# Side-chain swaps in a minibinder against a *Deinococcus* acyl-CoA thioesterase

The target was an acyl-CoA thioesterase from *Deinococcus*.

Target sequence: MLELVFPKDTNYHGTAFGGWVLSLMDKAASIAAVRHAGGNVVTARMDGVDFHVPIRVGDAVALDAQVVKVGRTSMTIRVDVYREDMPTGEQELATTGYFVFVALDDHNRPRPVPALADGHDTSSAHPDPEARP

Starting binder sequence: SKVYRVVVVLELKAKVDDELVNNAESVVLFVLGKYADGLLGDPDIEVKQDGNNGVVTITQIIEIDPADVPLIPDEVPFSFGEKKGTLKFKPEEL

Structure prediction before any mutation:
């Protein structure tokens, strides 16, 4: 997902609003969760956020959202936000966030989710959230 | 719904700068916005610095169904560059 940082709603400081970036991250994460679950999802929580470098008005942002862990009914999505220098196209990792979604059935109750599509087995290998299967 | 005061404390062993505070505020408002019916007014932000020990306190008034208050996380891990801490949420009904 690629978005431009437009300043219509920024204050005079010129810094992209954390709320706007977090809303984009949540949207990207929800799309990844819907695709994995094959249906409706709901945000359960945010597990953490790391701000590496600021995103400024005039930057472009590129978002990469991946399902990195699945439970019985839950999915953890890692979202990486890259700020892009528009003249050069050079990218820098600006923000990383972890979002947990729960899949829902037609009665809005939690339902099981598929295993990760790449064949990774979550049985015992690396429980580190950053070293995900 | 009822009105709650949510006090969020971030303790750091680092110098607190404005960009860190802005990002911490954004996370707090985003998290509360997931569960609240409304965010009432702007957050109040206090920064205390004693040497290399910083404390950011963010207080936000929200309107929320009391049944949803337990959905507000107790803690959210937070980092800004090498500066690491945890946002600790304490809701209180007004």
């Amino acid at each position: 997902m690629l978005e431009l940082v437009f300043p219509k709603d920024t204050n005079y400081h010129g810094t992209a609003f954390g709320g706007w970036v977090l809303s984009l991250m949540d949207k990207a994460a929800s799309i990844a969760a819907v695709r994995h679950a094959g249906g409706n999802v709901v945000t359960a929580r945010m597990d953490g956020v790391d701000f590496h470098v600021p995103i400024r008005v005039g930057d472009a942002v590129a978002l990469d959202a991946q399902v990195v862990k699945v439970g019985r009914t839950s999915m953890t999505i890692r979202v990486d936000v890259y700020r892009e220098d528009m003249p050069t196209g050079e990218q820098e990792l600006a923000t990383t966030g972890y979002f947990v979604f729960v899949a829902l059935d037609d009665h809005n109750r939690p339902r099981p989710v598929p295993a990760l599509a790449d064949g990774h087995d979550t049985s015992s290998a690396h429980p580190d959230p950053e070293a995900r299967p | 719904s009822k009105v709650y005061r949510v006090v969020v404390v971030l303790e750091l062993k680092a110098k607190v700068d404005d960009e860190l505070v802005n990002n911490a505020e954004s996370v707090v408002l985003f998290v509360l916005g997931k569960y609240a019916d409304g965010l009432l007014g702007d957050p109040d932000i206090e920064v205390k610095q004693d040497g290399n020990n910083g404390v950011v306190t963010i207080t936000q008034i929200i309107e929320i169904d009391p049944a949803d208050v337990p959905l507000i996380p107790d803690e959210v891990p937070f980092s800004f560059g090498e500066k690491k801490g945890t946002l600790k949420f304490k809701p209180e009904e007004l």

All structures and binding outcomes described here were predicted by computation, and none was measured.

## Helix 1 and strand 5 of the binder

The starting binder served as the first template. The first mutant combined Tyr35→Gln in helix 1 with Pro77→Trp in strand 5. Tyr35 had hydrogen-bonded to the backbone of target Ala44, while Pro77 had rested on target Gly48 and made a backbone hydrogen bond with Val49. The result was a large predicted loss, with no reliable binding pose. Glutamine may have been too short to reach Ala44, or tryptophan too bulky beside the target strand, but the two effects could not be separated.

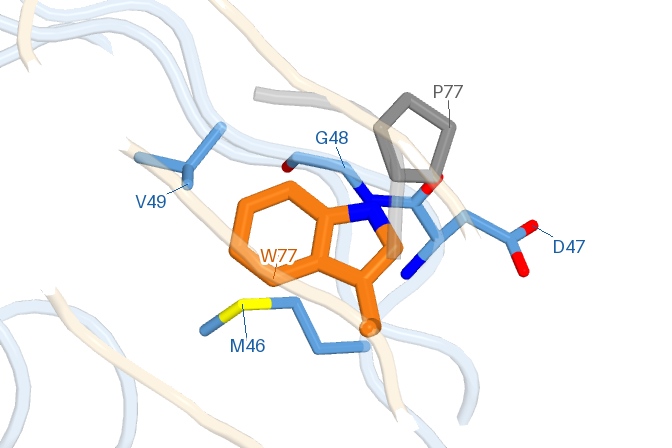
Pro77→Trp laid onto the template's pose near target Met46, Asp47, Gly48 and Val49, with the old side chain in gray, the new one in orange and target residues in blue. Throughout, dashed lines are the polar contacts of just the one model drawn; some don't hold up in repeat predictions, and the text doesn't count them.

Ser26→Gln was next paired with Ser79→Thr. Ser26 had sat against target Gly18. Ser79 had formed backbone hydrogen bonds with target Val49 and Phe51, and a further hydrogen bond with Asp50. The pair was predicted to be deleterious. Gln26 touched target Phe17 and Gly18 and bonded to the backbone of Gly18 and Gly19, while Thr79 kept the serine's bonds and added packing on Asp50. These richer contacts did not explain the loss.

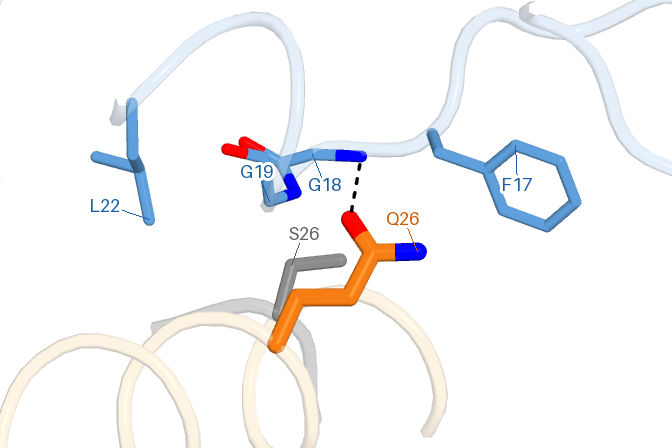
Ser26→Gln beside target Phe17, Gly18, Gly19 and Leu22.

Val27→Ile added a single carbon to a helix residue that had been nestled against target Leu22, Val49 and Phe51. This was predicted to be strongly deleterious, and the binder could no longer be placed with confidence. Since both side chains are hydrophobic and β-branched, a lack of room was the likeliest cause.

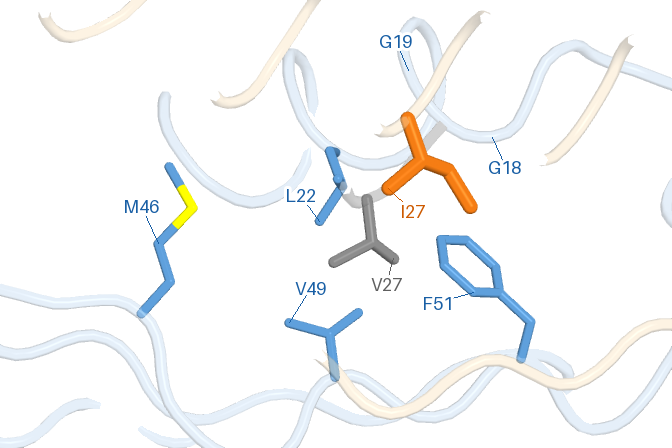
Val27→Ile among target Leu22, Met46, Val49 and Phe51.

Lys34→Leu replaced a helix residue that had formed a salt bridge with target Asp26 and leaned on Thr43. A large predicted gain followed, and this mutant became the template. Leu34 packed against target Thr43 and Arg45, and elsewhere binder Glu19 acquired a hydrogen bond to target Thr15. Leucine probably covered the nonpolar parts of these neighbours at less cost than lysine, whose charge is expensive to strip of water and would have lain near the positive Arg45.

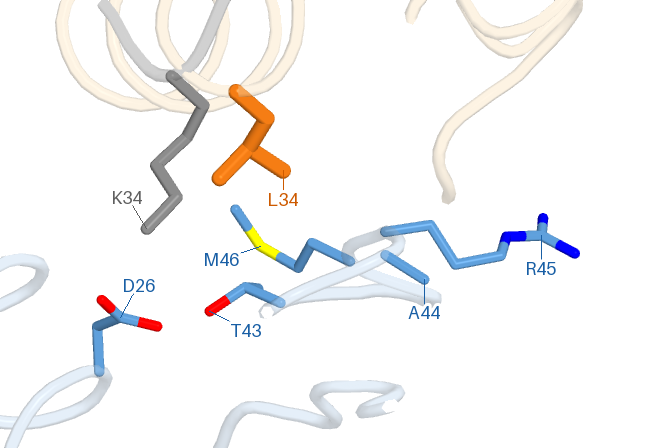
Lys34→Leu near target Asp26, Thr43 and Arg45.

On the new template, Ser79→Pro altered the residue whose backbone had paired with target Val49 and Phe51. The swap brought a large predicted loss. The binder adopted a different pose, in which Pro79 had no stable contact with the target. Proline lacks an amide hydrogen and restricts the backbone, so it probably broke the pairing between the two strands.

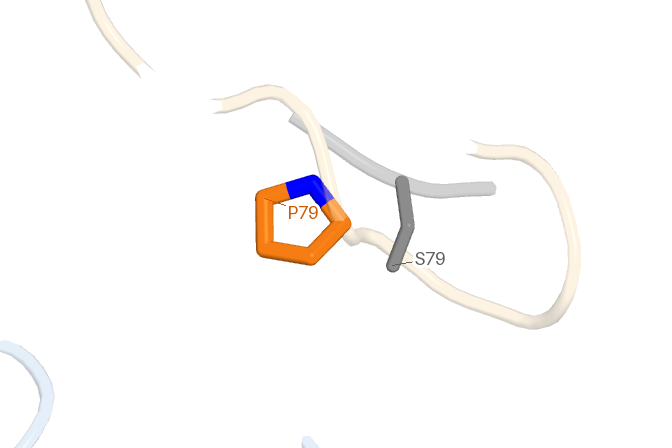
Ser79→Pro with the old binder laid onto the new pose, where no target residue was near enough to draw.

Val27→Met placed a longer, flexible chain where valine had contacted target Val49 and Phe51. It was predicted to be highly deleterious and yielded no dependable pose. Flexibility apparently could not make up for extra length, in keeping with a tight space between the binder helix and the target.

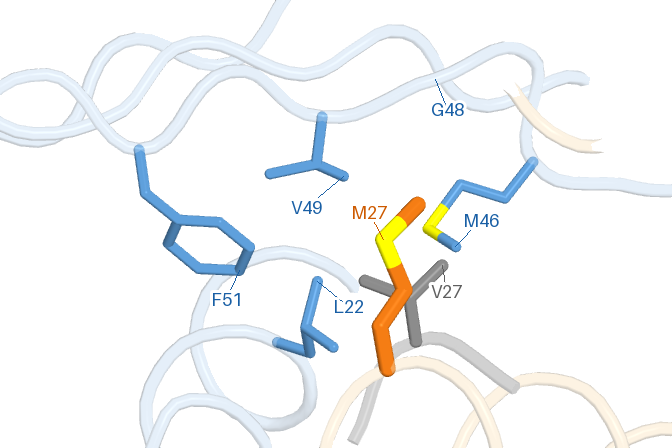
Val27→Met near target Leu22, Met46, Val49 and Phe51.

Phe30→Leu removed an aromatic ring that had lain against target Leu22, Asp26, Met46 and Phe99. The predicted loss was large, and the model found no convincing arrangement of the complex. Leucine is also hydrophobic, but it presumably lacked the reach and flat surface needed to span these residues.

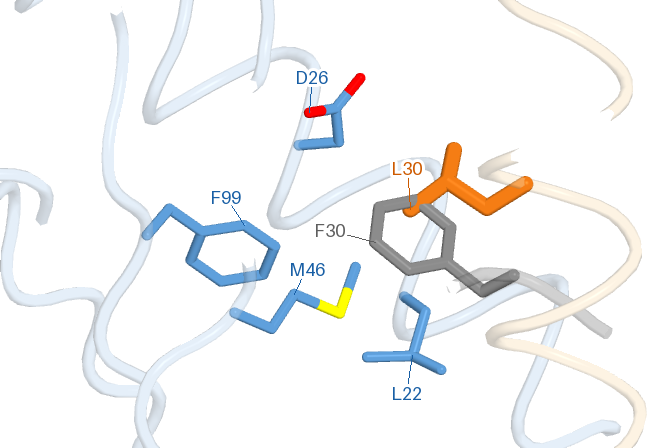
Phe30→Leu facing target Leu22, Asp26, Met46 and Phe99.

## The surroundings of target Phe51 and Leu22

Another mutant carried Asn22→Arg and Phe80→Leu. Binder Asn22 had only grazed target Asn11, whereas Phe80 had packed on target Phe51. Together the swaps were predicted to be strongly deleterious. Arg22 brushed target Gly14 and Thr15, Leu80 still met Phe51, and the bond from binder Glu19 to target Thr15 disappeared. The arginine may have disturbed that target loop, although neither swap was tested alone.

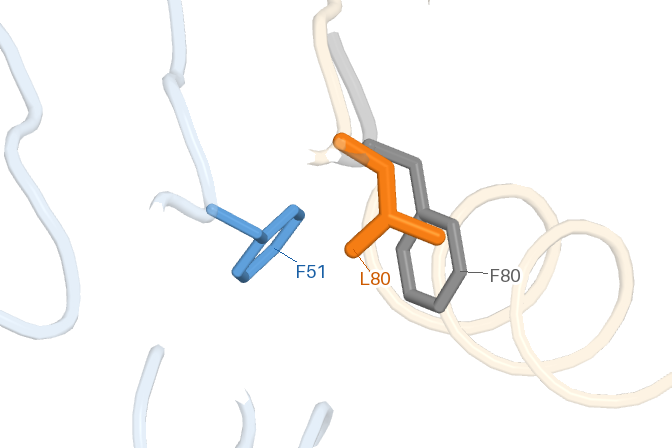
Phe80→Leu beside target Phe51.

Phe30→Val shortened the side chain that had bridged target Leu22, Asp26, Met46 and Phe99. This too gave a large predicted loss, without a trustworthy pose. Valine probably left much of the ring's space empty, and β-branched residues are also less favourable in a helix.

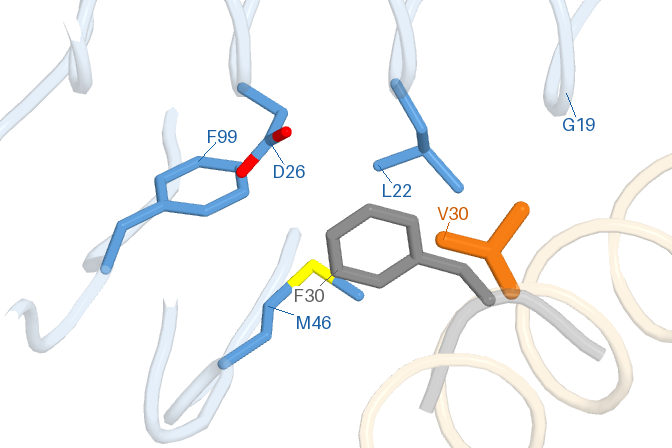
Phe30→Val near target Leu22, Asp26, Met46 and Phe99.

Asn23→Ile made a polar helix residue hydrophobic at its contact with target Phe51. The swap was predicted to be neutral and was not kept. Ile23 packed on the same ring and found no new partner, suggesting that this position was fairly indifferent to polarity.

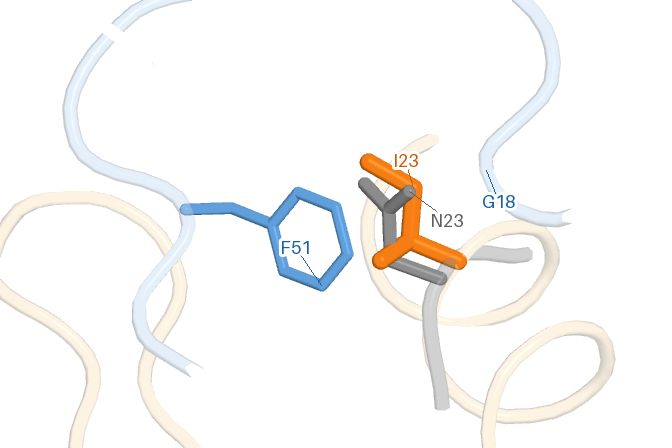
Asn23→Ile near target Gly18 and Phe51.

Ser26→Ala was combined with Ser79→Asp. In this template, Ser26 had touched target Gly18 and hydrogen-bonded to the backbone of Gly19, while Ser79 had bonded to target Val49, Asp50 and Phe51. A large predicted loss resulted, and the pose shifted. Ala26 stayed on Gly18 without the hydrogen bond, and binder Glu19 lost its bond to target Thr15. Asp79 preserved the backbone pairing but put a negative charge next to target Asp50. Repulsion there, the missing hydroxyl at position 26, or both could have been responsible.

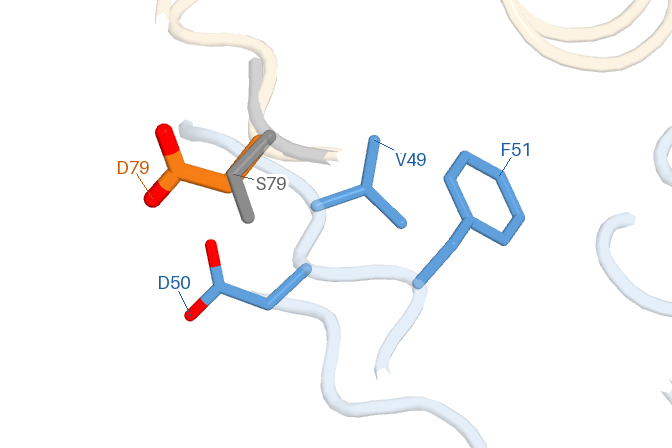
Ser79→Asp alongside target Val49, Asp50 and Phe51.

## Contacts along helix 1

Val7→Thr, at a strand 1 position with no lasting target contact, was introduced with Leu34→Lys, which replaced the leucine lying on target Thr43 and Arg45. The mutant was predicted to be deleterious. Thr7 made no steady contact either, and Lys34 recovered its salt bridge with target Asp26. The hydrogen bonds from binder Glu19 to target Thr15 and from binder Ser26 to target Gly19 both vanished. This agreed with the earlier preference for leucine, though a contribution from Thr7 could not be excluded.

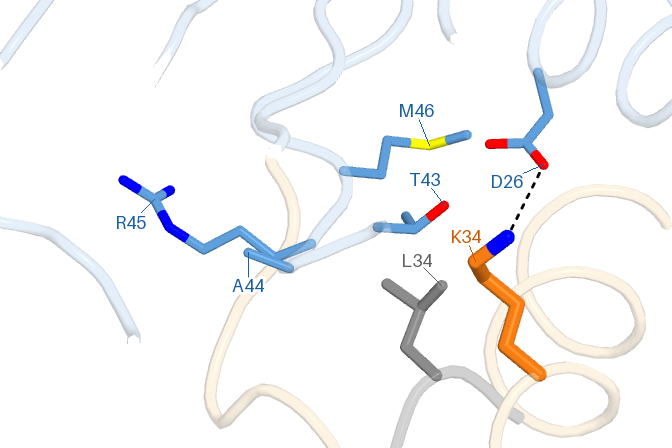
Leu34→Lys near target Asp26, Thr43 and Arg45.

Glu19→Arg was then joined to Ser79→Pro. Glu19 had contacted target Thr15 and formed a salt bridge with target Arg56, and Ser79 had paired with the target strand. The predicted loss was large, and no pose was well defined. Arg19 might have repelled Arg56, but the proline had already produced a large loss by itself, so the charge reversal could not be judged.

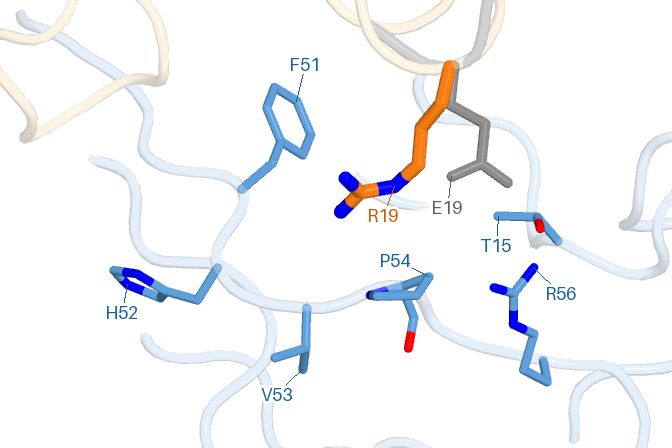
Glu19→Arg laid onto the template's pose near target Thr15, Pro54 and Arg56.

Ser26→Tyr and Val27→Leu enlarged two adjacent helix residues, the first of which had met target Gly18 and Gly19, and the second target Val49 and Phe51. The combination was predicted to be strongly deleterious, leaving the binder's placement uncertain. Tyrosine may have collided with the backbone at the two glycines, and leucine may have crowded position 27, as isoleucine and methionine had seemed to do.

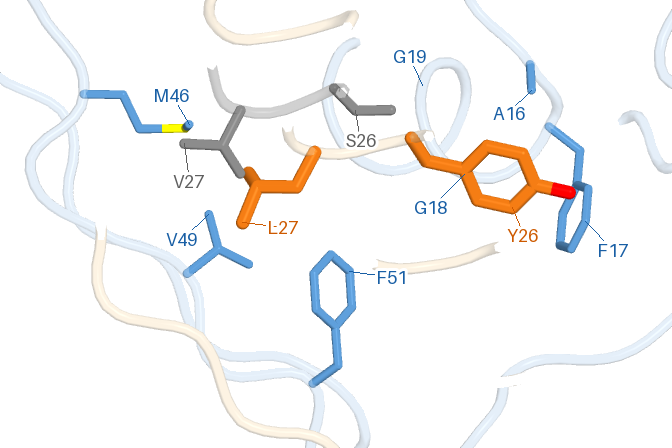
Ser26→Tyr and Val27→Leu near target Gly18, Gly19, Val49 and Phe51.

## Strand 5, the periphery and the helix face

Pro77→Lys and Phe80→His both fell in strand 5. Pro77 had rested on target Gly48 and bonded to the backbone of Val49, and Phe80 had lain against target Phe51. The pair was predicted to be beneficial, and the mutant became the template. Lys77 made backbone hydrogen bonds with both Asp47 and Val49 of the target, while His80 only skimmed Phe51. Binder Val76 gained packing on target Met46, and binder Glu19 lost its bond to target Thr15. Replacing proline frees an amide hydrogen, which plausibly extended the strand pairing. Neither swap could be credited alone, however, and tryptophan at position 77 had been part of a large predicted loss.

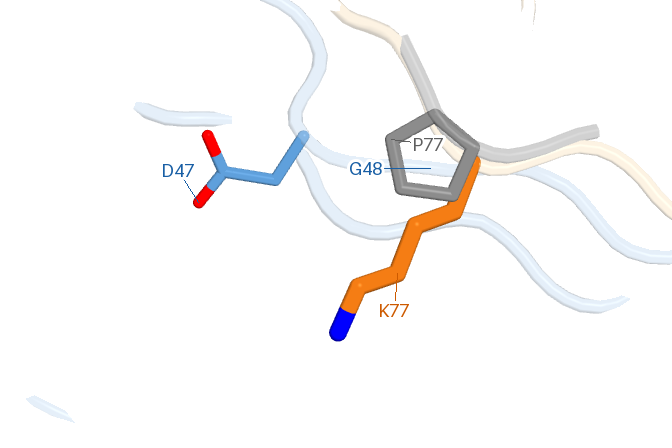
Pro77→Lys beside target Asp47 and Gly48.

Gly81→Glu added a side chain to the loop residue whose backbone had hydrogen-bonded to target Phe51. It was predicted to be neutral, so the template was unchanged. Glu81 kept that bond, which probably depended little on the side chain.

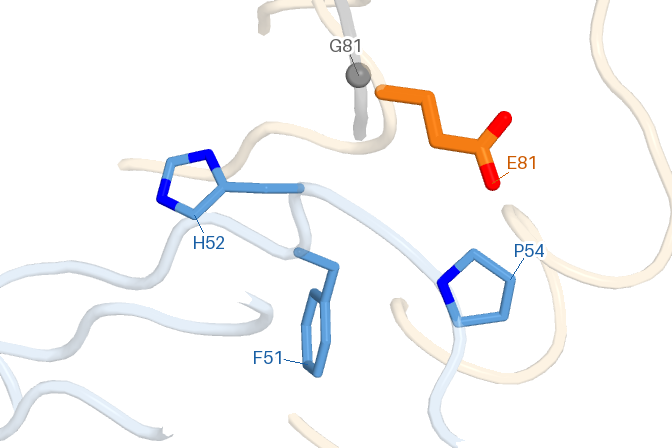
Gly81→Glu near target Phe51, His52 and Pro54.

Glu63→Ala removed a charge from strand 4, where the glutamate had made no persistent contact with the target. There was no appreciable predicted gain or loss, and the swap was set aside. Ala63 likewise lay away from the interface.

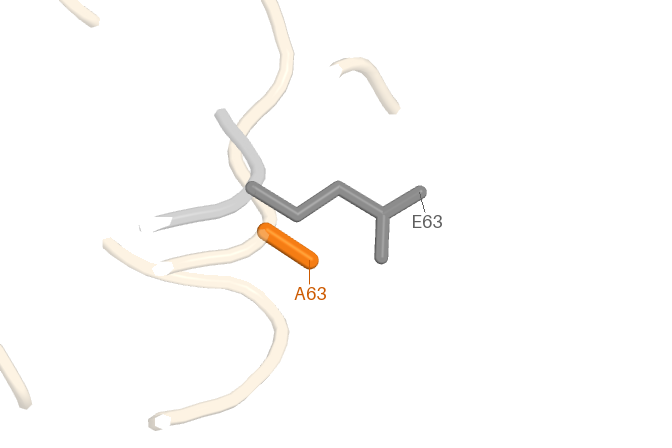
Glu63→Ala, with no target residue near enough to draw.

Phe30→Val was tested again on the current template, in which the ring had still contacted target Leu22, Asp26, Met46 and Phe99. Once more the predicted loss was large. This time a pose was obtained, with Val30 reaching only target Gly19 and Leu22. Binder Val27 picked up target Leu22, but binder Leu34 lost target Arg45. The additional strand pairing apparently could not compensate for the missing ring.

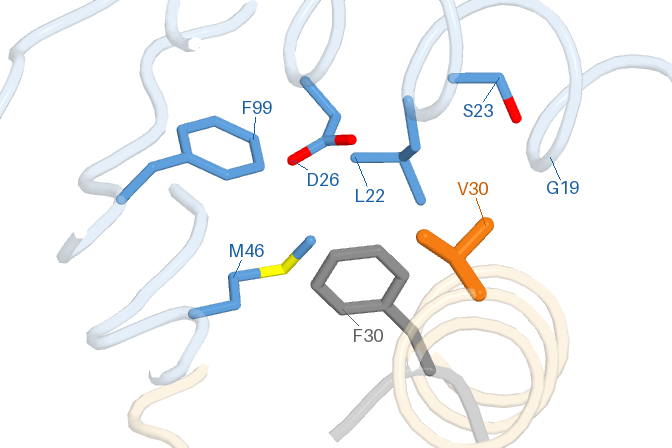
Phe30→Val near target Gly19, Leu22, Met46 and Phe99.

Asp37→Glu lengthened an acidic residue in strand 2 that had no regular target partner. This was predicted to be neutral and was not retained. Glu37 had no such partner either, consistent with a conservative change outside the interface.

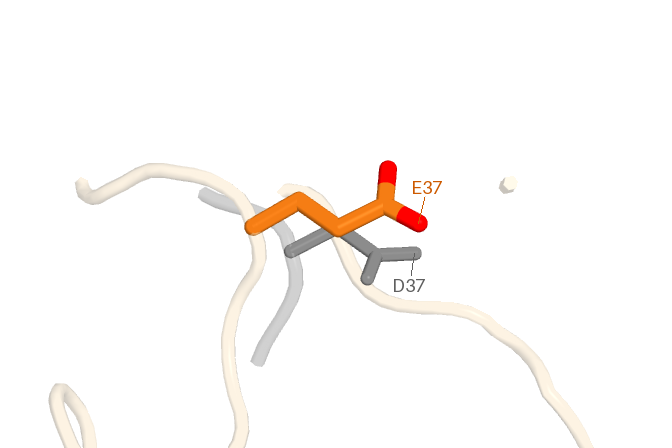
Asp37→Glu, with no target residue within drawing range.

## The interface as a whole

The best design carried Lys34→Leu, Pro77→Lys and Phe80→His. It represented a large predicted gain over the starting binder, and its interface was modelled with confidence.

Final binder sequence: SKVYRVVVVLELKAKVDDELVNNAESVVLFVLGLYADGLLGDPDIEVKQDGNNGVVTITQIIEIDPADVPLIPDEVKFSHGEKKGTLKFKPEEL

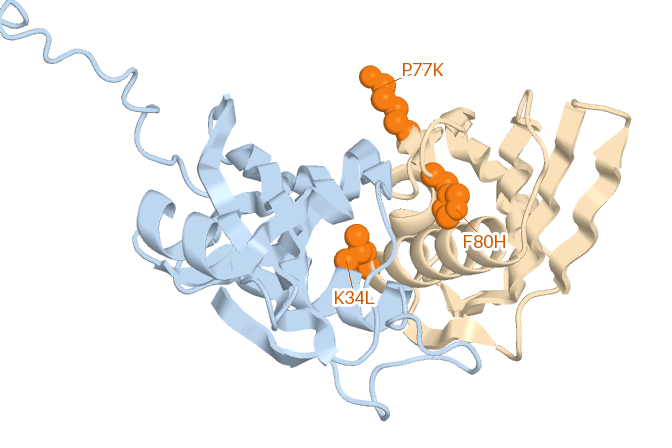
The final complex, with the target in pale blue, the binder in pale orange and the side chains that differ from the start as orange spheres.

The predictions favoured a binder that gripped this target with a helix and a strand. On the helix, they favoured an aromatic ring at position 30 spanning target Leu22, Asp26, Met46 and Phe99, and a compact valine at position 27 against target Val49 and Phe51. At position 34, leucine on target Thr43 and Arg45 was preferred to a salt-bridging lysine. Ser26 and Tyr35 bonded to the target backbone at Gly19 and Ala44, and seemed worth keeping, although they were changed only alongside other swaps.

On the strand, the predictions favoured backbone hydrogen bonds from binder positions 77, 79 and 81 to target Asp47, Val49 and Phe51. Val76 and Phe78 added hydrophobic packing on target Met46 and Phe51, and Ser79 supplied a small polar partner for target Asp50. Binder positions 23, 37, 63 and 81 tolerated the swaps tried. The changes to avoid were a smaller residue at 30, a larger one at 27 and proline at 79, and, less certainly, bulk at 26 or a negative charge facing target Asp50.